The target is an N-acetyltransferase domain-containing protein from Actinomycetes. Its site spans a stretch of sheet with several acidic side chains, a neighboring helix and flanking loops.

Target sequence: MTLRPLVASDVDELERLHADPEVMRHLDPAPVERYLTGGFHAARENRTGRWLGWFELADAGNGDWELGYRLHRDCWGSGYATEGATALVEHAFTACGAQRVVATTMTVNTGSRRVLEKCGLRYVRTVFLDWDDPLPGAEHGDVEYALSRQEWESA

Starting minibinder, 81 residues: MDYDRLLAAFREHARAVREGRPPPASPEDVERAKAFLRTLPRDMRRKFFFIYVREVGPSRDPQDAFIDAFARFVLRNFLDR

Folding the sequences together gives this model.
Amino acid sequence: MTLRPLVASDVDELERLHADPEVMRHLDPAPVERYLTGGFHAARENRTGRWLGWFELADAGNGDWELGYRLHRDCWGSGYATEGATALVEHAFTACGAQRVVATTMTVNTGSRRVLEKCGLRYVRTVFLDWDDPLPGAEHGDVEYALSRQEWESA
Amino acid sequence: MDYDRLLAAFREHARAVREGRPPPASPEDVERAKAFLRTLPRDMRRKFFFIYVREVGPSRDPQDAFIDAFARFVLRNFLDR
């Protein structure tokens, strides 16, 4: 796949992704401009040029870079998330000066956790938040995963 | 809720963080911050959560971690571009 920063010409594709109720189940998107300035990347399949979704690699301060992704429903379980996330991990360390790549997901999101593990990120901690919008499974907290530059260089 | 008034209440917290100082924390500030987060889309609240996970730790008071994370969240997402 090819990854490039989201730009204004991606807005129709972004809105189409966010209109899918299965992709956005229990979620609601930020204003569009947040995705155009927040380290989000459009993912395209090389063979077909198909717009697959977005990946995030964002400067989170103190040498940390945030990794995230959201793909069209028919892309789930096909290896696309691992491919794009692995490419961004490499980009973070080779081009962005990252000291650590960090990602968070719900504890019960075993699919996302498997992708992070395949990309070389390791479990750091489970954190519980007491705030008002319980999602199914939120009672089990959220997990932080990370990969340091030193760990990445030793692999 | 008056969005601009709520952000104004946290401008000094964001300033403290920008200057490398700990923001003051109180139970009232925590409840105001939770109320503000509740008005945001879930993709925005996940940005706060990402910051909070990195601030929490066994040697840190949870209220201090929460307010510091919220001040950083406000600074990054509403005051700095």

Every structure and effect here is a prediction, with no binding measurements behind it. Each design is made from the parent, the best design so far.

## F49L+R54A+N77Q

Binder Phe49 rests on target Leu129, Trp131 and Asp142, binder Arg54 pairs with target Asp64, and binder Asn77 hydrogen-bonds to target Arg34. What happens when all three change?

Computed binding goes down. The pose shifts, Leu49 touches target Val127 and Leu129, and the other two positions lose contact. Lost aromatic packing and charge pairing may both contribute.

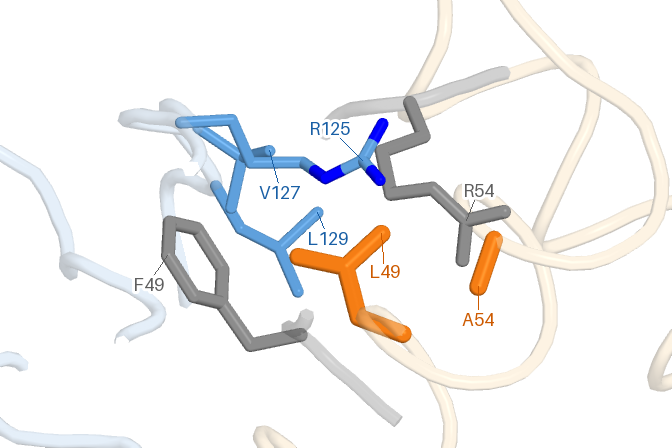
F49L and R54A near target Arg125, Val127 and Leu129, with old side chains gray (overlaid on the new pose), new ones orange and the target blue. Dashes in these pictures mark polar contacts in a single prediction; only those that persist from model to model count as bonds in the text.

## L79I

Binder Leu79 sits in a loop without steady target contact. Does isoleucine make a difference?

Computed binding is about the same, and the parent stays. Ile79 finds no partner either.

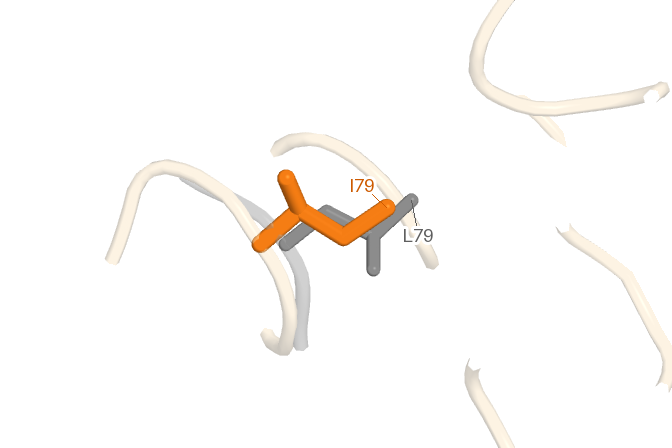
L79I, with no target residue nearby.

## K34H

In binder helix 2, Lys34 hydrogen-bonds to the backbone of target Asp130. How does the shorter histidine fare?

It is predicted to strengthen binding and is carried forward. His34 makes no steady contact, but the pose shifts, bringing binder Tyr3, Thr39 and Leu40 against target Arg34. The benefit may be indirect.

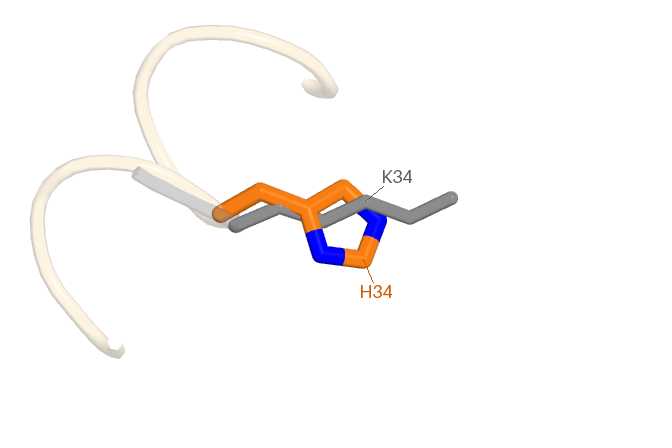
K34H, overlaid on the new pose, with no target residue nearby.

## H34R+M44I+Q63F

Binder His34 and Gln63 lack steady contacts, while Met44 lies against target Arg34, Tyr35 and Phe40. What follows from replacing them together?

The calculation favors this design, which becomes the parent. In a shifted pose, binder Arg34 bonds to target Asp130 and Asp132, and Ile44 only grazes target Arg34. From helix 4, Phe63 covers target Leu129, Asp130 and Trp131. A cation and a ring plausibly suit this acidic, aromatic loop, though neither is tested alone.

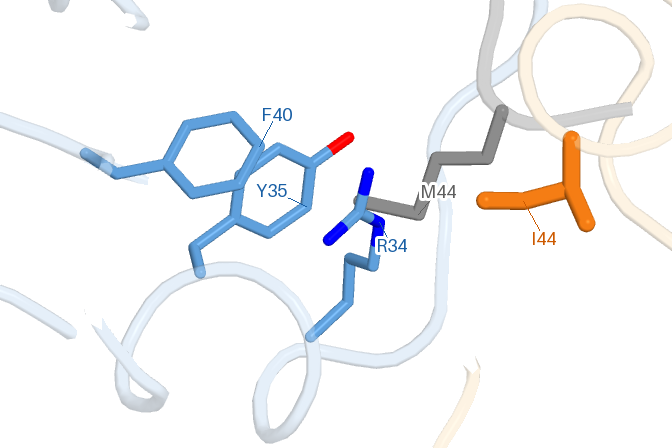
M44I beside target Arg34, Tyr35 and Phe40.

## L79I on the new parent

Binder Leu79 still has no target partner. Does isoleucine matter in this setting?

Again computed binding hardly moves, and the mutation is left behind. Ile79 remains outside the interface.

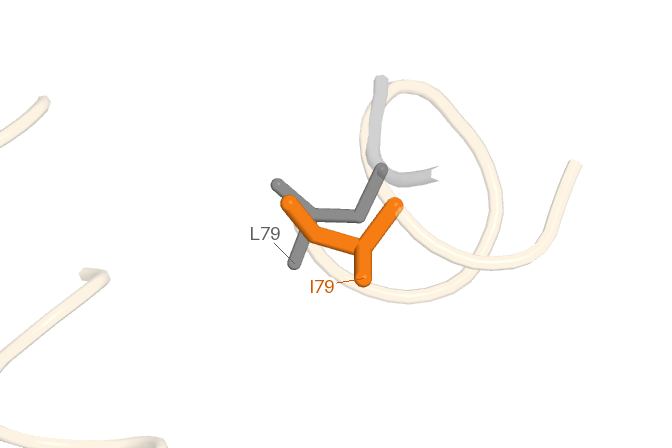
L79I, with no target residue in range.

## R54S+F63V+F66Q

Binder Arg54 now meets target Val102 and Glu144, while binder Phe63 and Phe66 share target Trp131. What do smaller or more polar side chains do here?

The design is predicted to bind far worse. Ser54 and Gln66 lose contact, and Val63 touches target Phe128 instead. Uncovering the tryptophan while removing a salt bridge is the likely cost.

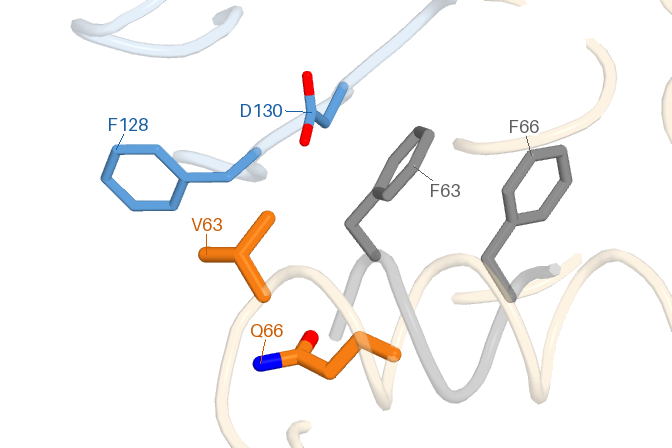
F63V and F66Q, overlaid on the new pose, near target Phe128 and Asp130.

## F78Y

Phe78, in binder helix 4, makes no lasting target contact. What does an added hydroxyl do?

Predicted binding is essentially unchanged, so the parent stands. Tyr78 also stays clear of the target.

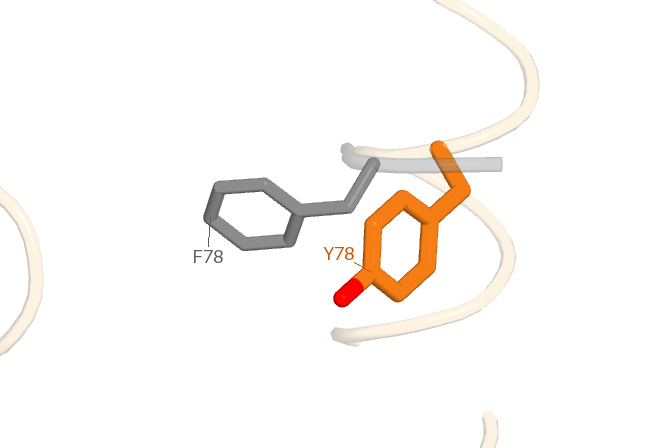
F78Y, with no target residue close by.

## Y3F+R11K+R54A

In binder helix 1, Tyr3 leans on target Arg34 and Arg11 reaches target Ala60 and Gly61. What if both change conservatively while binder Arg54, the partner of target Glu144, becomes alanine?

Computed binding drops sharply. Phe3 keeps its contact and Lys11 pairs with target Asp64, but Ala54 merely brushes target Arg125. Losing binder Arg54 is a recurring suspect, though the other mutations may share the blame.

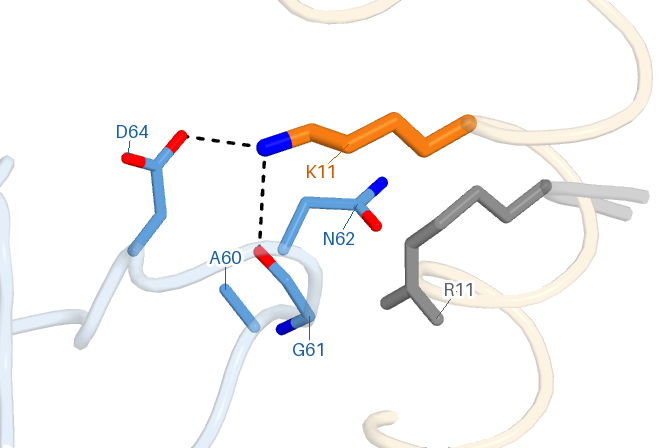
R11K beside target Ala60, Gly61, Asn62 and Asp64.

## R45Y

Arg45, in binder helix 3, lies on target Trp131 and pairs with target Asp133. How does tyrosine compare?

The calculation finds them about equal, and arginine stays. Tyr45 contacts target Leu129, Trp131 and the Asp130 backbone, perhaps offsetting the lost salt bridge.

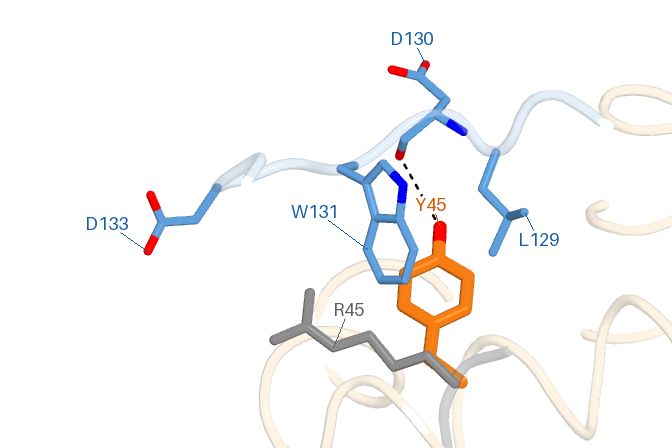
R45Y among target Leu129, Asp130, Trp131 and Asp133.

## L40E

Binder Leu40 occupies a loop, with no steady target contact. Does a negative charge matter there?

It is predicted to weaken binding. Glu40 finds no partner, and binder Arg34 loses its salt bridge to target Asp132. The acid may unsettle the binder's loop or be repelled by the acidic site.

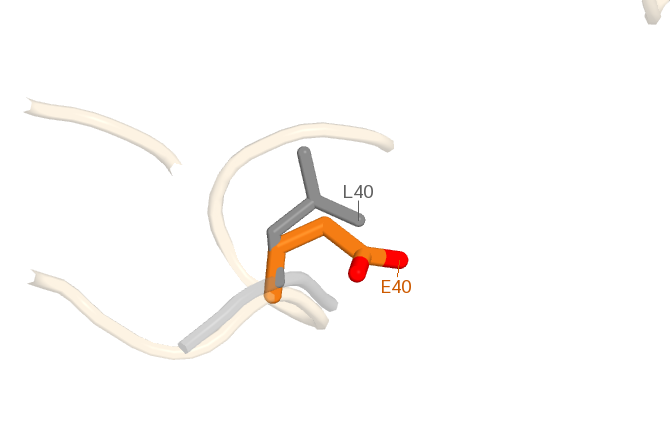
L40E, with no target residue nearby.

## I44F

Binder Ile44 only skims target Arg34. What does a larger, aromatic side chain bring?

This mutation is strongly disfavored by the calculation. Phe44 settles against target Arg34, while binder Arg34 loses its pairing with target Asp132. The contacts do not readily explain so large a drop.

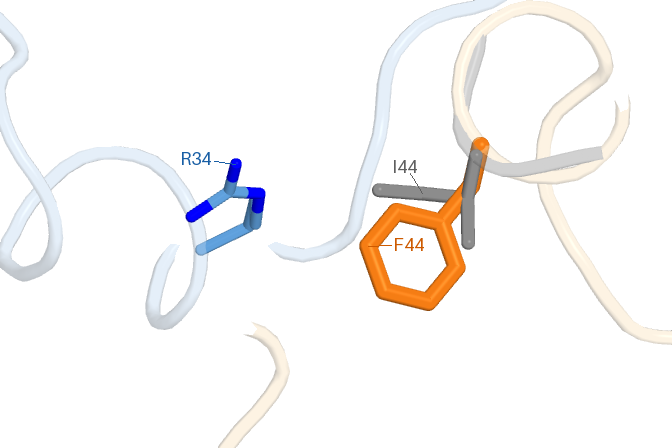
I44F beside target Arg34.

## R11Y+D43W+V53Q

Binder Arg11 meets target Ala60 and Gly61, binder Asp43 touches target Leu27, and binder Val53 grazes target Arg125. How do two aromatics and an amide fare?

They are predicted to impair binding greatly. Tyr11 reaches target Gly61 and Asn62, Trp43 spreads over target Asp28, Ala30, Pro31 and Arg34, and Gln53 makes only glancing contact. Binder Tyr3 and Arg15 lose contacts, so the added bulk may displace useful interactions.

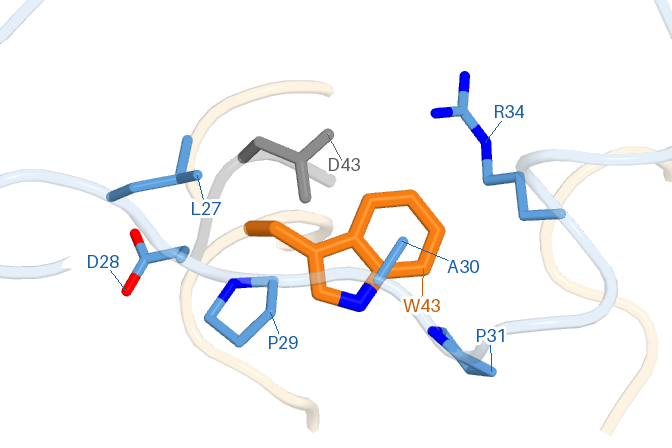
D43W against target Leu27 through Pro31 and Arg34.

## D43V+F50V+R54L

Binder Phe50 covers target Thr104, Arg125, Val127 and Glu144. What if it shrinks, while binder Asp43 (on target Leu27) and Arg54 (paired with target Glu144) turn hydrophobic?

The design is predicted to bind worse. Val43 adds target Ala30, but Val50 keeps only target Thr104, and Leu54 only target Val102. Thinner packing on the sheet and the missing salt bridge probably outweigh the gain.

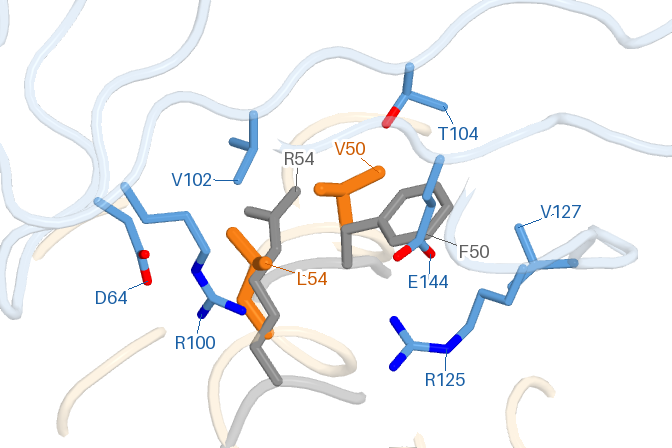
R54L and F50V over target Val102, Thr104, Arg125, Val127 and Glu144.

## Y3D+R34D+K47A

Binder Tyr3 touches target Arg34, the binder's own Arg34 holds target Asp130 and Asp132, and binder Lys47 bridges target Glu56 and Glu66. What comes of a more negative binder?

Computed binding falls steeply. The pose shifts, and although Asp3 pairs with target Arg34, Asp34 loses contact and Ala47 merely touches target Glu66. These acidic patches appear to need positive partners.

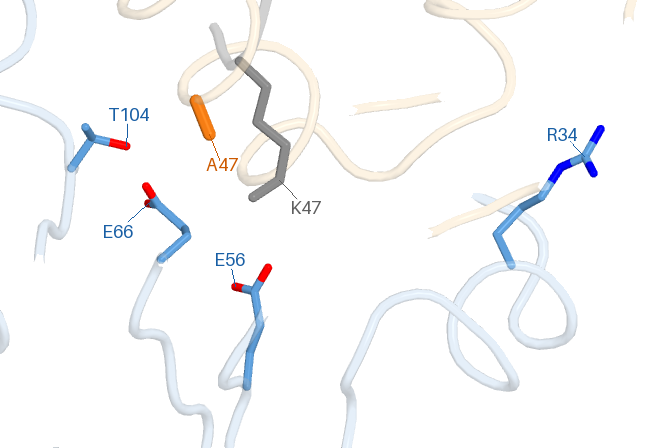
K47A near target Arg34, Glu56, Glu66 and Thr104.

## R5A+R42H+V53L

Binder Arg5 has no target partner, Arg42 forms salt bridges with target Asp28 and Asp133, and binder Val53 brushes target Arg125. What happens with two fewer arginines and a longer hydrophobic side chain?

Computed binding goes up, making this the parent. Ala5 stays out of contact. His42 hydrogen-bonds to both target aspartate residues and adds target Trp131, while Leu53 rests more fully on target Arg125. A closer fit may compensate for the lost charge, but no single mutation can be credited.

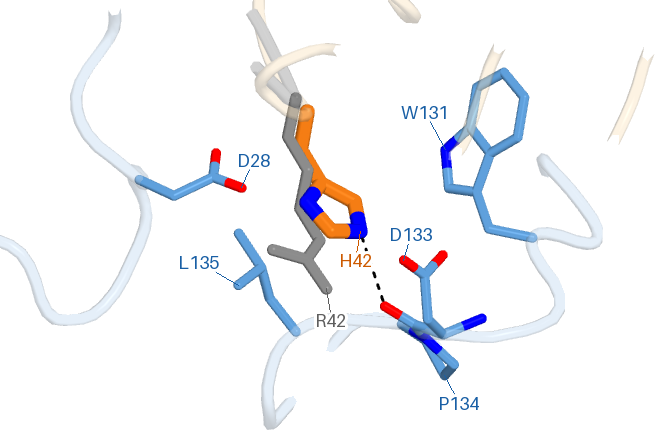
R42H among target Asp28, Trp131, Asp133, Pro134 and Leu135.

## F48L+V56N+R76K

Binder Phe48, Val56 and Arg76 touched the target at the start but no longer do so steadily. Does replacing them register?

Predicted binding stays about level, and the parent is kept. None of the replacements engages the target.

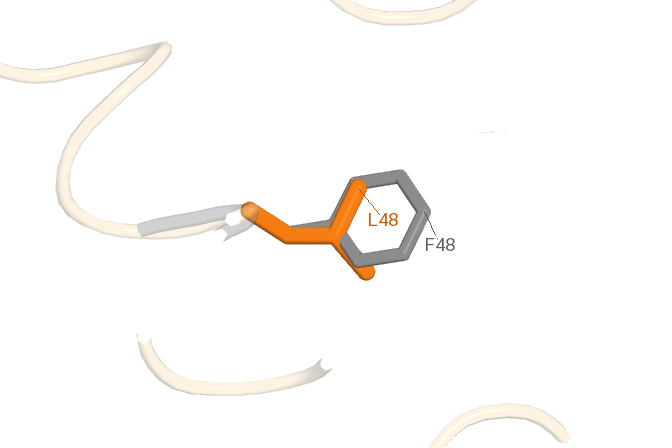
F48L, with no target residue in range.

## P41Q+E55Y+F63K

Binder Pro41 sits on target Pro29 and Ala30, binder Glu55 hydrogen-bonds to target Asn62, and binder Phe63 covers target Leu129 through Trp131. How does this combination fare?

It is predicted to weaken binding substantially. Gln41 and Tyr55 keep their neighbors, and Lys63 gains a salt bridge to target Asp130 but leaves target Trp131. Polar contacts may be poor compensation for aromatic packing, and proline's rigidity may also be missed.

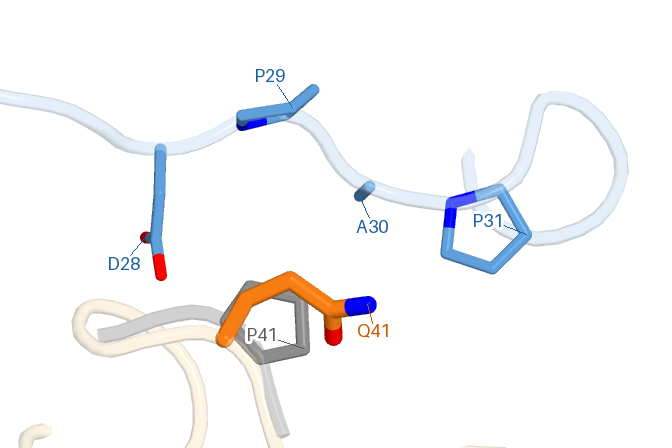
P41Q beside target Asp28, Pro29, Ala30 and Pro31.

## What this target wants

The best design comes from R5A+R42H+V53L and is predicted to bind far better than the start, with a confidently modelled interface. Altogether it carries R5A+K34R+R42H+M44I+V53L+Q63F.

Final sequence: MDYDALLAAFREHARAVREGRPPPASPEDVERARAFLRTLPHDIRRKFFFIYLREVGPSRDPFDAFIDAFARFVLRNFLDR

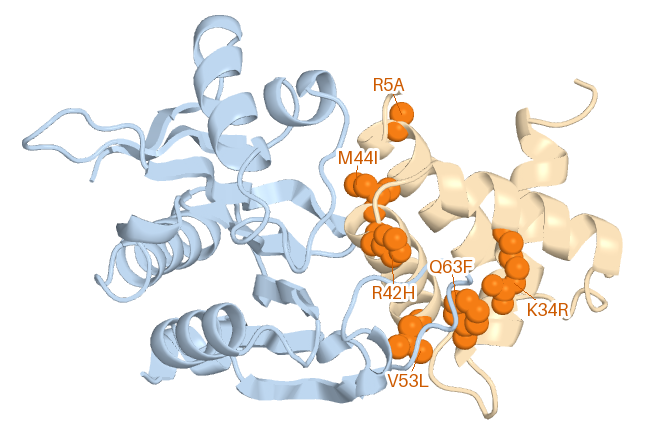
The final complex, with the target pale blue, the binder pale orange and changed side chains as orange spheres.

The predictions favor a binder whose helix 3 offers positive side chains to the sheet: Arg46 to target Asp142, Lys47 to target Glu56 and Glu66, and Arg54 to target Glu144. Beside them, binder Phe49, Phe50 and Leu53 supply hydrophobic packing.

Around target Trp131, they favor rings, as in binder His42, Phe63 and Phe66, with binder arginines at 34, 38 and 45 facing the neighboring aspartates.

They disfavor phenylalanine at binder position 44 and glutamate at 40. Every design that removes binder Arg54 or Phe63 is also predicted to bind worse, although always alongside other mutations. Conservative changes outside the interface do little, and extra contacts at one position do not guarantee better computed binding.